# Fitting a helical minibinder to a bacteriocin immunity protein

The chemical problem on this bacteriocin immunity protein from Lactiplantibacillus was a mixed surface. Small hydrophobic side chains and an aromatic patch lay among amides and charged groups, so a binder had to cover greasy spots without leaving polar atoms buried and unpaired.

Target sequence: MMKQQQKLARLTTVNQLLEQLNTSVPIEKVEIRKLISQAYATINQPDSVTKRYQQIPDAINELIGQLQVMAVAKKYHFSSEQDQLIANLTTSTNKMFAHGWYGLIAMSGIGK

Starting binder: SMKTIFLIIRSGVEKGASDEEFEKVVDKYAEENGLSEKEEKELRDFMMRKFRRLKRLYKKLNQ

A model of the two together, with the target as the first chain:
Amino acid sequence: MMKQQQKLARLTTVNQLLEQLNTSVPIEKVEIRKLISQAYATINQPDSVTKRYQQIPDAINELIGQLQVMAVAKKYHFSSEQDQLIANLTTSTNKMFAHGWYGLIAMSGIGK
Amino acid sequence: SMKTIFLIIRSGVEKGASDEEFEKVVDKYAEENGLSEKEEKELRDFMMRKFRRLKRLYKKLNQ
Repeated sequence: MMKQQQKLARLTTVNQLLEQLNTSVPIEKVEIRKLISQAYATINQPDSVTKRYQQIPDAINELIGQLQVMAVAKKYHFSSEQDQLIANLTTSTNKMFAHGWYGLIAMSGIGK
Repeated sequence: SMKTIFLIIRSGVEKGASDEEFEKVVDKYAEENGLSEKEEKELRDFMMRKFRRLKRLYKKLNQ
């Protein structure tokens, strides 16, 4: 059972990554900044720590999906830093990464 | 790294790869990295799920 402190730590990490990503995006790129703001609102609007924590997987997966669409459509060129933040958001929010992905993540880094 | 995985997925959609073509890309990546059968299954499930969703979202944008 995950304690409330662990849920708070996870929320803090995700919110920090969202803030870093938002800060890295030029202010005039309103569509991207709106997507980031929407994910933040989805996660942080519920009135309890447990409810906010439960929002993380779906909210972040939706954000990352939309950002990836923008990249494929050539609507935005993500920097290496921004792609790393997107990757960090993915690894911070997916339950599978907590149980068995350590070896896979390490081996996936062999090529770079 | 997770960054590399997402870049591979993005490239597959940009090139218009079919699900079958992209599955071969995933298999090659798993072989090059020496993954166990369990690791390969988890990687394939993740990469194919993200690839199909991104392809679906991208098609929706173009309609």

The first and third of the binder's three helices made most of the contacts. Each mutant was built on the best design so far, called the reference, and compared with it. All structures and outcomes were computed rather than measured, with each mutation's effect inferred from the modelled interface.

## The central polar contacts and helix 3

The first mutant changed binder Arg10 to Ile. This helix 1 arginine had hydrogen bonded to target Gln68, rested against Ala71 and formed a salt bridge with Asp83. The mutant came out behind in the prediction. Isoleucine lay against target Gln68 and Val72, the binder shifted, and its Met2 lost contact with target Ala87, Thr90 and Thr91. New contacts elsewhere did not compensate, suggesting that the arginine's polar bonds helped position the helix.

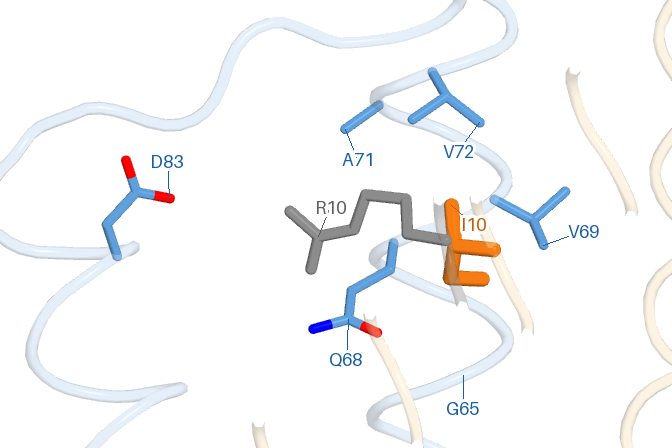
Binder Arg10 to Ile, with the old side chain in gray, the new one in orange and target residues including Gln68, Val72 and Asp83 in blue. Only one of the repeated predictions is pictured each time, with dashes for its possible hydrogen bonds; the text goes by what most predictions agree on, which may be fewer bonds.

Binder Arg49 to Tyr altered a helix 3 residue with no lasting hold on the target. Predicted binding stayed about the same, and the mutation was not kept. Tyrosine found no partner either, although binder Arg53 gained a hydrogen bond to the backbone of target Asn61. Position 49 probably contributed little.

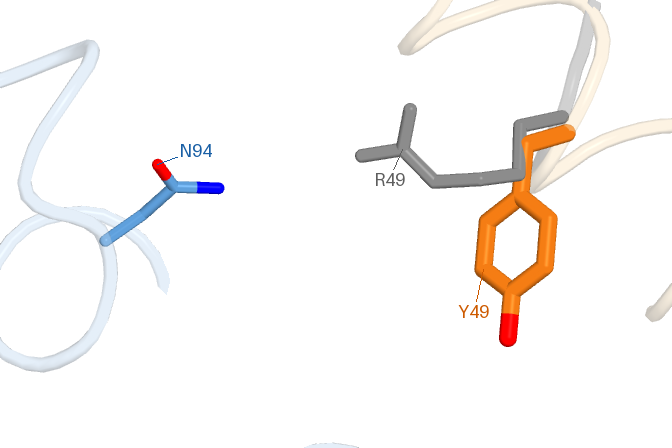
Binder Arg49 to Tyr, shown with target Asn94.

Next, binder Ile5 to Leu was paired with Leu54 to Ser. Ile5 had made no consistent contact, while Leu54 on helix 3 had sat against target Gln68, Val69 and Val72. The pair was predicted to impair binding severely, and the binder could not be placed reliably. Putting a small hydroxyl group over two valines was a plausible cause, but the mutations were not separated.

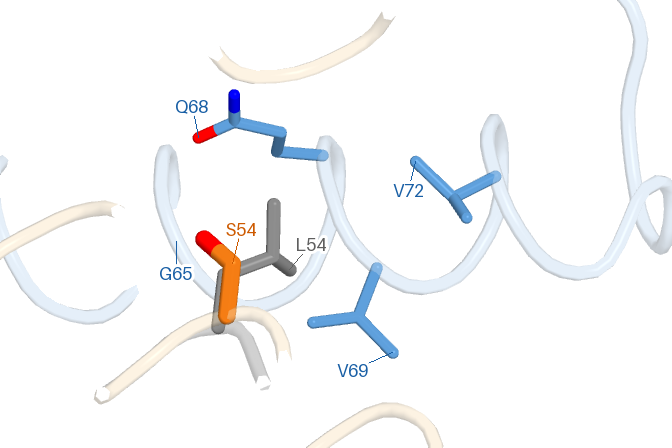
Binder Leu54 to Ser, with target Gly65, Gln68, Val69 and Val72.

Another double mutant changed binder Leu43 to Val and Leu54 to Val. Leu43, also on helix 3, had touched target Leu104, and Leu54 had covered Gln68, Val69 and Val72. This mutant came out ahead in the prediction and became the reference. Val43 now met target Trp101, Val54 touched only Gln68, and the backbone of binder Phe6 gained a hydrogen bond to Gln68. Shorter hydrophobic side chains may have let the helices settle better, though neither mutation could be credited alone.

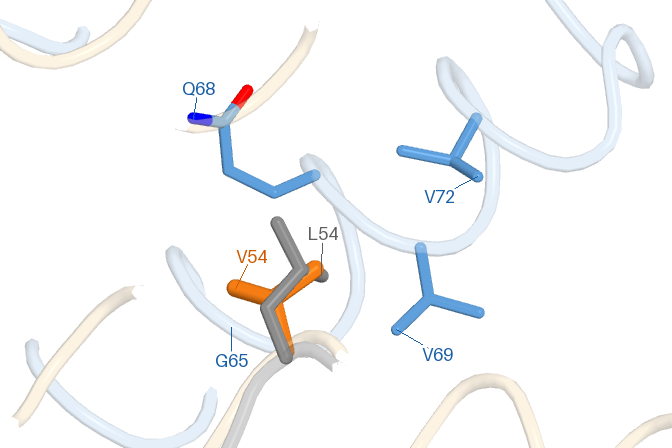
Binder Leu54 to Val, with target Gly65, Gln68, Val69 and Val72.

## Both helices along the Gln68 face

Binder Phe6 to Arg replaced a helix 1 ring that had lain against target Ile64, Gln68 and Thr90. The mutation was expected to hurt badly, and no convincing complex emerged. The likely problem was a charged group pushed into a largely nonpolar site, where it would have to shed its water.

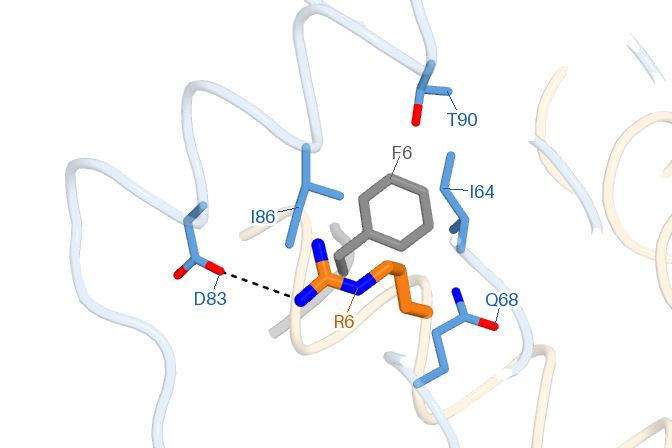
Binder Phe6 to Arg, among target Ile64, Gln68, Asp83, Ile86 and Thr90.

Binder Lys3 to Ser came together with Val25 to Phe. Lys3 had hydrogen bonded to target Ser80 and run alongside Asp83 and Gln84, whereas Val25 on helix 2 had made no regular contact. The prediction put this mutant far behind, with its placement uncertain. Serine may have been too short to stand in for lysine, or the bulky phenylalanine may have disturbed the binder's own fold.

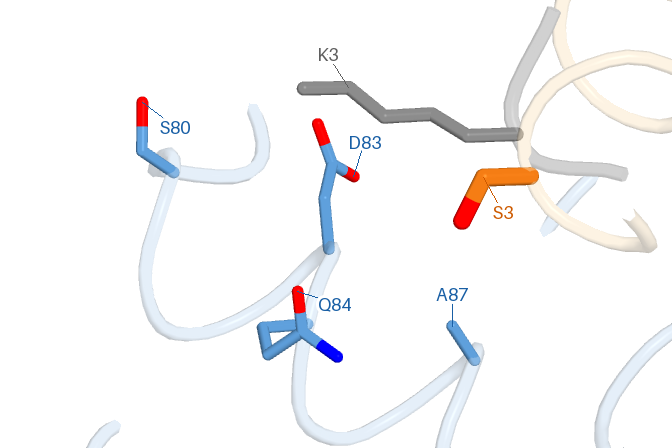
Binder Lys3 to Ser, with target Ser80, Asp83, Gln84 and Ala87.

Binder Val54 to Asp then changed the residue resting on target Gln68. Predicted binding fell sharply, and the model settled on no clear arrangement. A carboxylate would be costly to bury near target Val69 and Val72, and aspartate is also a poor helix former. Together with the serine mutant, this suggested that position 54 needed to stay nonpolar.

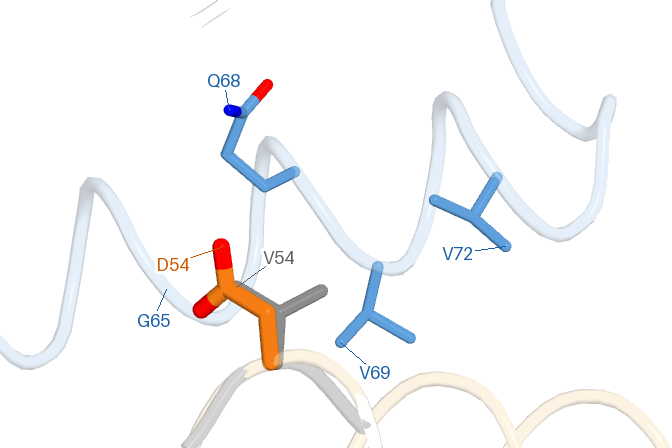
Binder Val54 to Asp, laid onto the reference pose beside target Gly65, Gln68, Val69 and Val72.

With Val13 to Phe, the binder's helix 1 received a larger side chain where it touched target Val72. This came out far behind in the prediction. The ring still met Val72, and binder Val54 gained contact with it while binder Glu14 lost it. These small changes did not explain so large a drop, although crowding was a possibility.

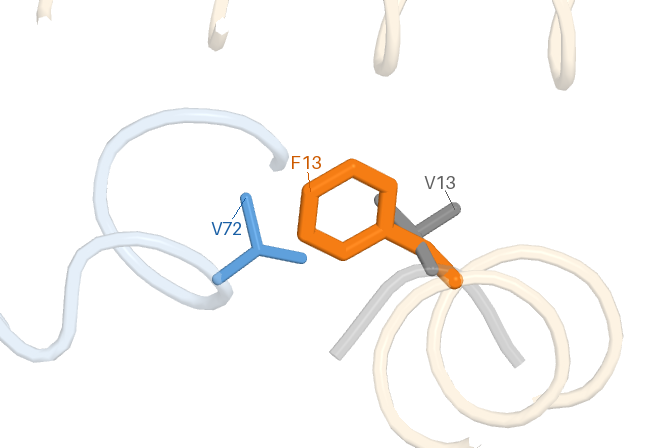
Binder Val13 to Phe, next to target Val72.

## The aromatic patch around Phe97 and Trp101

Binder Phe46 to Met exchanged a helix 3 ring that had nestled against target Thr90, Met96 and Phe97. A large loss of binding was predicted, and the binder had no dependable position. Methionine is hydrophobic too, so the patch probably depended on the broad, rigid face of the ring.

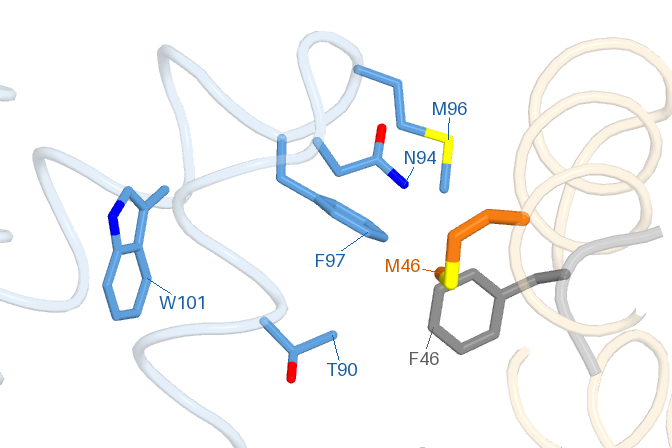
Binder Phe46 to Met, with target Thr90, Met96, Phe97 and Trp101.

Binder Glu39 to Gln removed a charge from a helix 3 side chain that had leaned on target Leu104. It was predicted to improve binding, and the mutant became the reference. Glutamine held no consistent contact in this model, so no new interaction accounted for the gain. A neutral amide may simply have been easier to accommodate near a hydrophobic surface.

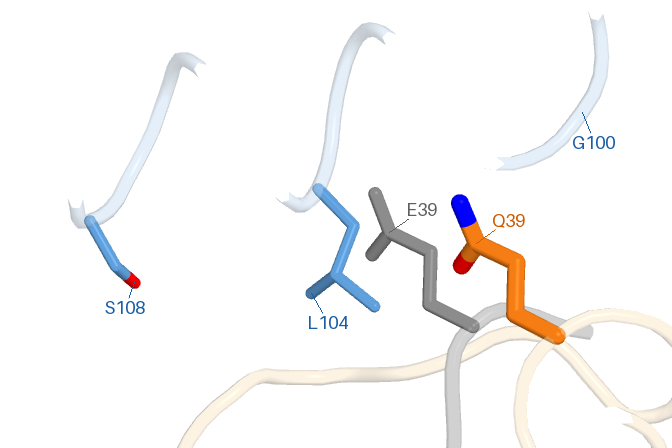
Binder Glu39 to Gln, with target Gly100, Leu104 and Ser108.

The next mutant combined binder Met2 to Ile with Tyr29 to Phe. Met2 had spread across target Ala87, Thr90, Thr91, Phe97 and Trp101, while Tyr29 on helix 2 had no stable contact in this reference. Together they were expected to hurt. Ile2 kept most of those partners but traded Thr91 for Ile105, and Phe29 remained without one. A branched side chain may have fitted less well than flexible methionine, though the lost tyrosine hydroxyl could also have mattered.

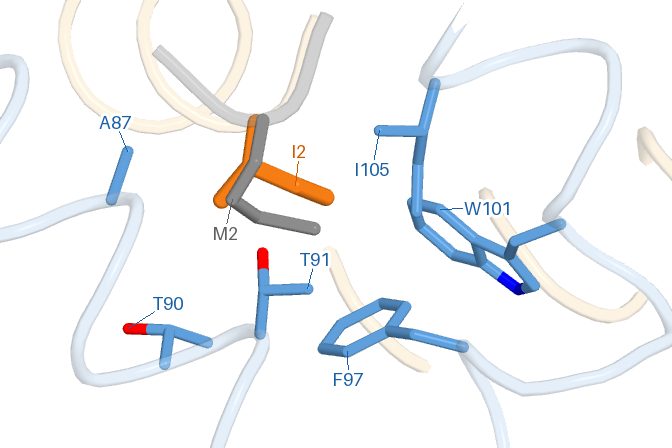
Binder Met2 to Ile, with target Ala87, Thr90, Thr91, Phe97, Trp101 and Ile105.

## The middle of helix 1

Binder Ile9 to Ala was tested with Glu14 to Phe. Ile9 had only grazed target Gln68, while Glu14 had touched Val72 and formed a salt bridge with Lys74. This pair came out far behind in the prediction and gave no trustworthy binding geometry. Phenylalanine could not pair with the lysine, and alanine may have weakened the binder's internal packing, so either could have been responsible.

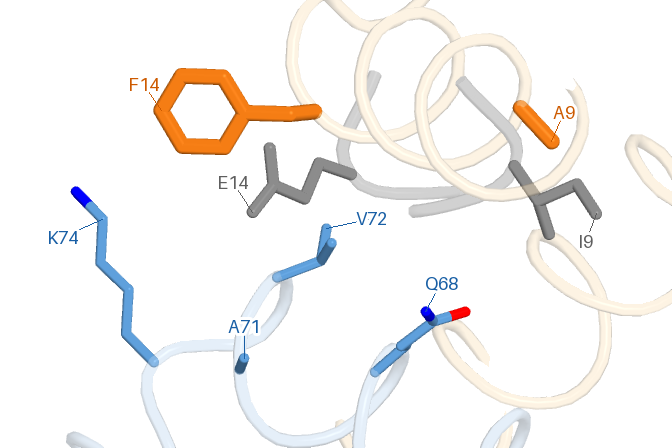
Binder Ile9 to Ala and Glu14 to Phe, with target Gln68, Ala71, Val72 and Lys74.

Binder Arg10 to Gln put a neutral polar group in place of the residue that bonded to target Gln68 and Asp83 and touched Ala71. It was predicted to impair binding greatly. Glutamine lay on target Ala71 and Val72 and made neither polar bond. As with isoleucine, the binder shifted and its Met2 left target Ala87, Thr90 and Thr91. Polarity alone apparently could not replace arginine's reach and charge.

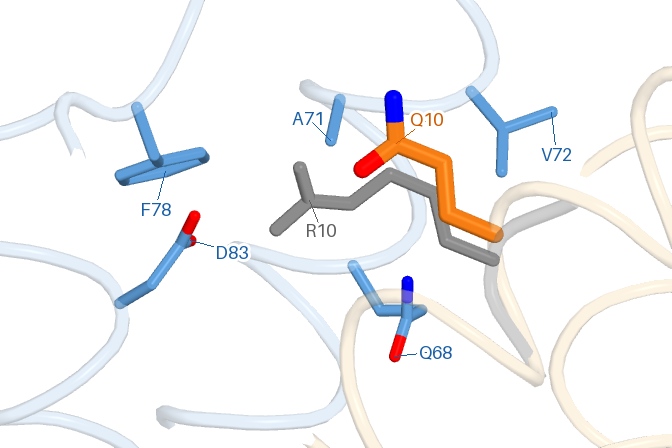
Binder Arg10 to Gln, with target Gln68, Ala71, Val72 and Asp83.

Binder Phe6 to Leu was then combined with Leu57 to Ala. Phe6 had contacted target Ile64, Gln68 and Ile86, and Leu57 on helix 3 had covered Gly65 and Val69. The prediction was essentially unchanged, so the reference stayed. Leu6 kept the backbone hydrogen bond to target Gln68 and fitted against Ile86 and Ala87. Ala57 only brushed Val69, and binder Glu14 lost contact with target Val72. The tie could have meant two harmless mutations or two opposing effects.

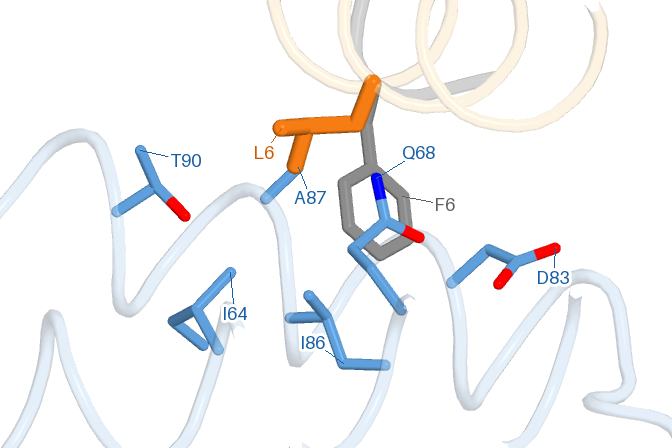
Binder Phe6 to Leu, with target Ile64, Gln68, Ile86 and Ala87.

Binder Phe6 to His and Ile9 to Gln made up the following mutant. Phe6 had sat among target Ile64, Gln68 and Ile86, with Ile9 just reaching Gln68. The combination was expected to hurt heavily, and its binding mode was unresolved. Both mutations made hydrophobic positions polar, which probably cost packing, but their shares of the loss were unknown.

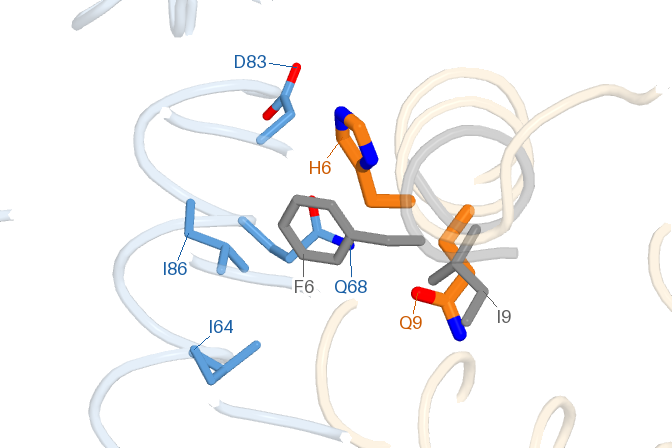
Binder Phe6 to His and Ile9 to Gln, laid onto the reference pose with target Ile64, Gln68, Asp83 and Ile86.

Binder Phe6 to Leu was also tried alone, again replacing the ring against target Ile64, Gln68 and Ile86. This mutant came out ahead in the prediction and was carried forward as the reference. Leucine again met target Ile86 and Ala87 and kept the backbone bond to Gln68, while binder Phe46 lost contact with target Phe97. A smaller aliphatic group seemed to suit this site better than a ring. The result also implied that Leu57 to Ala had cancelled the gain earlier, probably by uncovering target Gly65 and Val69.

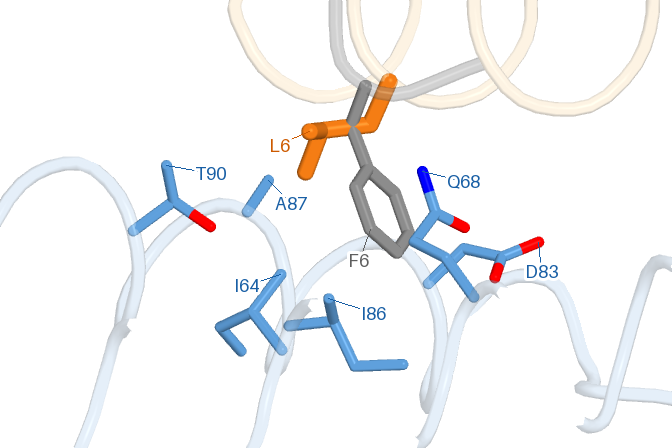
Binder Phe6 to Leu alone, with target Ile64, Gln68, Ile86 and Ala87.

## The surface around Asp83

Binder Arg10 to Glu reversed the charge of the residue that bridged target Gln68 and Asp83 and rested on Ala71. Predicted binding dropped steeply, with no well-defined complex. Glutamate would likely repel Asp83, consistent with the isoleucine and glutamine mutants in pointing to a need for a long cation.

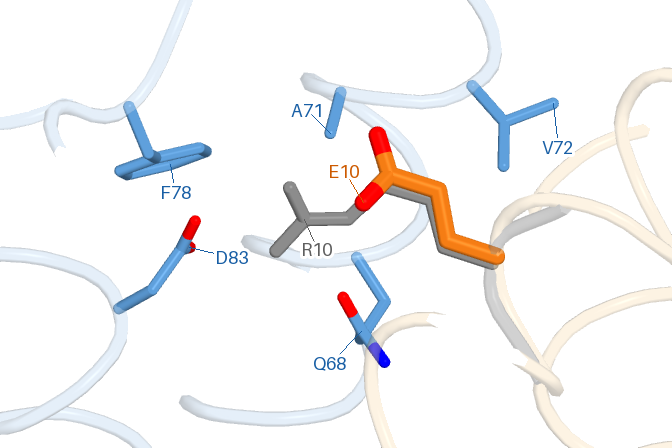
Binder Arg10 to Glu, laid onto the reference pose with target Gln68, Ala71, Val72 and Asp83.

Binder Lys3 to Arg was paired with Leu57 to Ile. Lys3 had hydrogen bonded to both the side chain and backbone of target Ser80 and lain along Asp83 and Gln84, and Leu57 had covered Gly65 and Val69. The mutant fell far behind in the prediction and could not be positioned with confidence. Both mutations preserved chemical class, so shape may have mattered, through either arginine's wider tip or isoleucine's branching near the backbone.

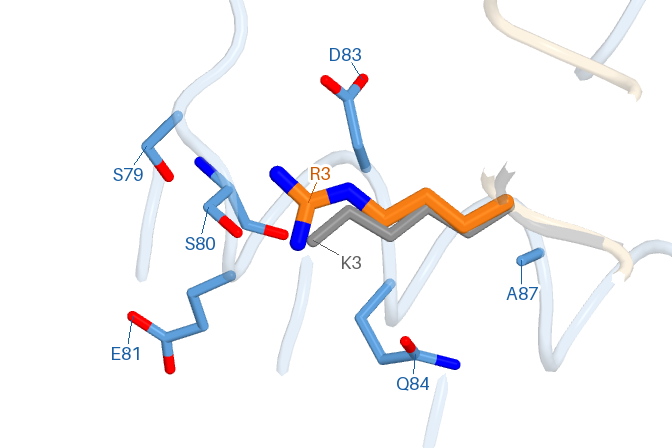
Binder Lys3 to Arg, laid onto the reference pose with target Ser80, Asp83, Gln84 and Ala87.

Binder Thr4 to Asn changed a helix 1 residue with no persistent target contact. It was predicted to impair binding severely, leaving no reliable model of the complex. The contacts offered no explanation, although asparagine might have unsettled the start of the helix.

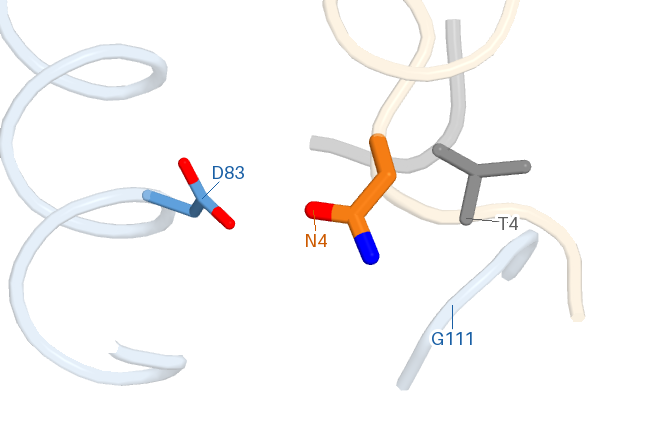
Binder Thr4 to Asn, laid onto the reference pose with target Asp83 and Gly111.

## What the target favored

The best design carried Phe6 to Leu, Glu39 to Gln, Leu43 to Val and Leu54 to Val. It came out far ahead of the starting binder in the prediction, with a confidently modelled interface.

Final binder: SMKTILLIIRSGVEKGASDEEFEKVVDKYAEENGLSEKQEKEVRDFMMRKFRRVKRLYKKLNQ

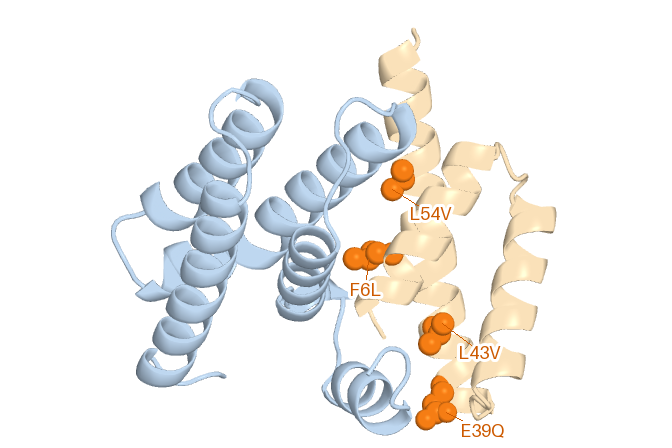
The final complex, with the target in pale blue, the binder in pale orange and the side chains that differ from the start as orange spheres.

On binder helix 1, the predictions favored arginine at position 10 to link target Gln68 and Asp83, leucine at 6 against Ile86 and Ala87, and compact valine at 13 on Val72. Binder Met2 over target Thr90 and Phe97, Lys3 at Ser80, and Glu14 at Lys74 also looked worth keeping, though each was changed only in a double mutant.

On helix 3, they favored phenylalanine at position 46 against target Thr90, Met96 and Trp101, and leucine at 57 over Gly65 and Val69. Neutral glutamine was preferred to glutamate at 39, where it touched target Leu104 in the final model. Valines at 43 and 54 were favored as a pair.

The predictions argued against charged or polar side chains at binder positions 6 and 54, extra bulk at 13, asparagine at 4, and losing either the ring at 46 or the long positive side chain at 10.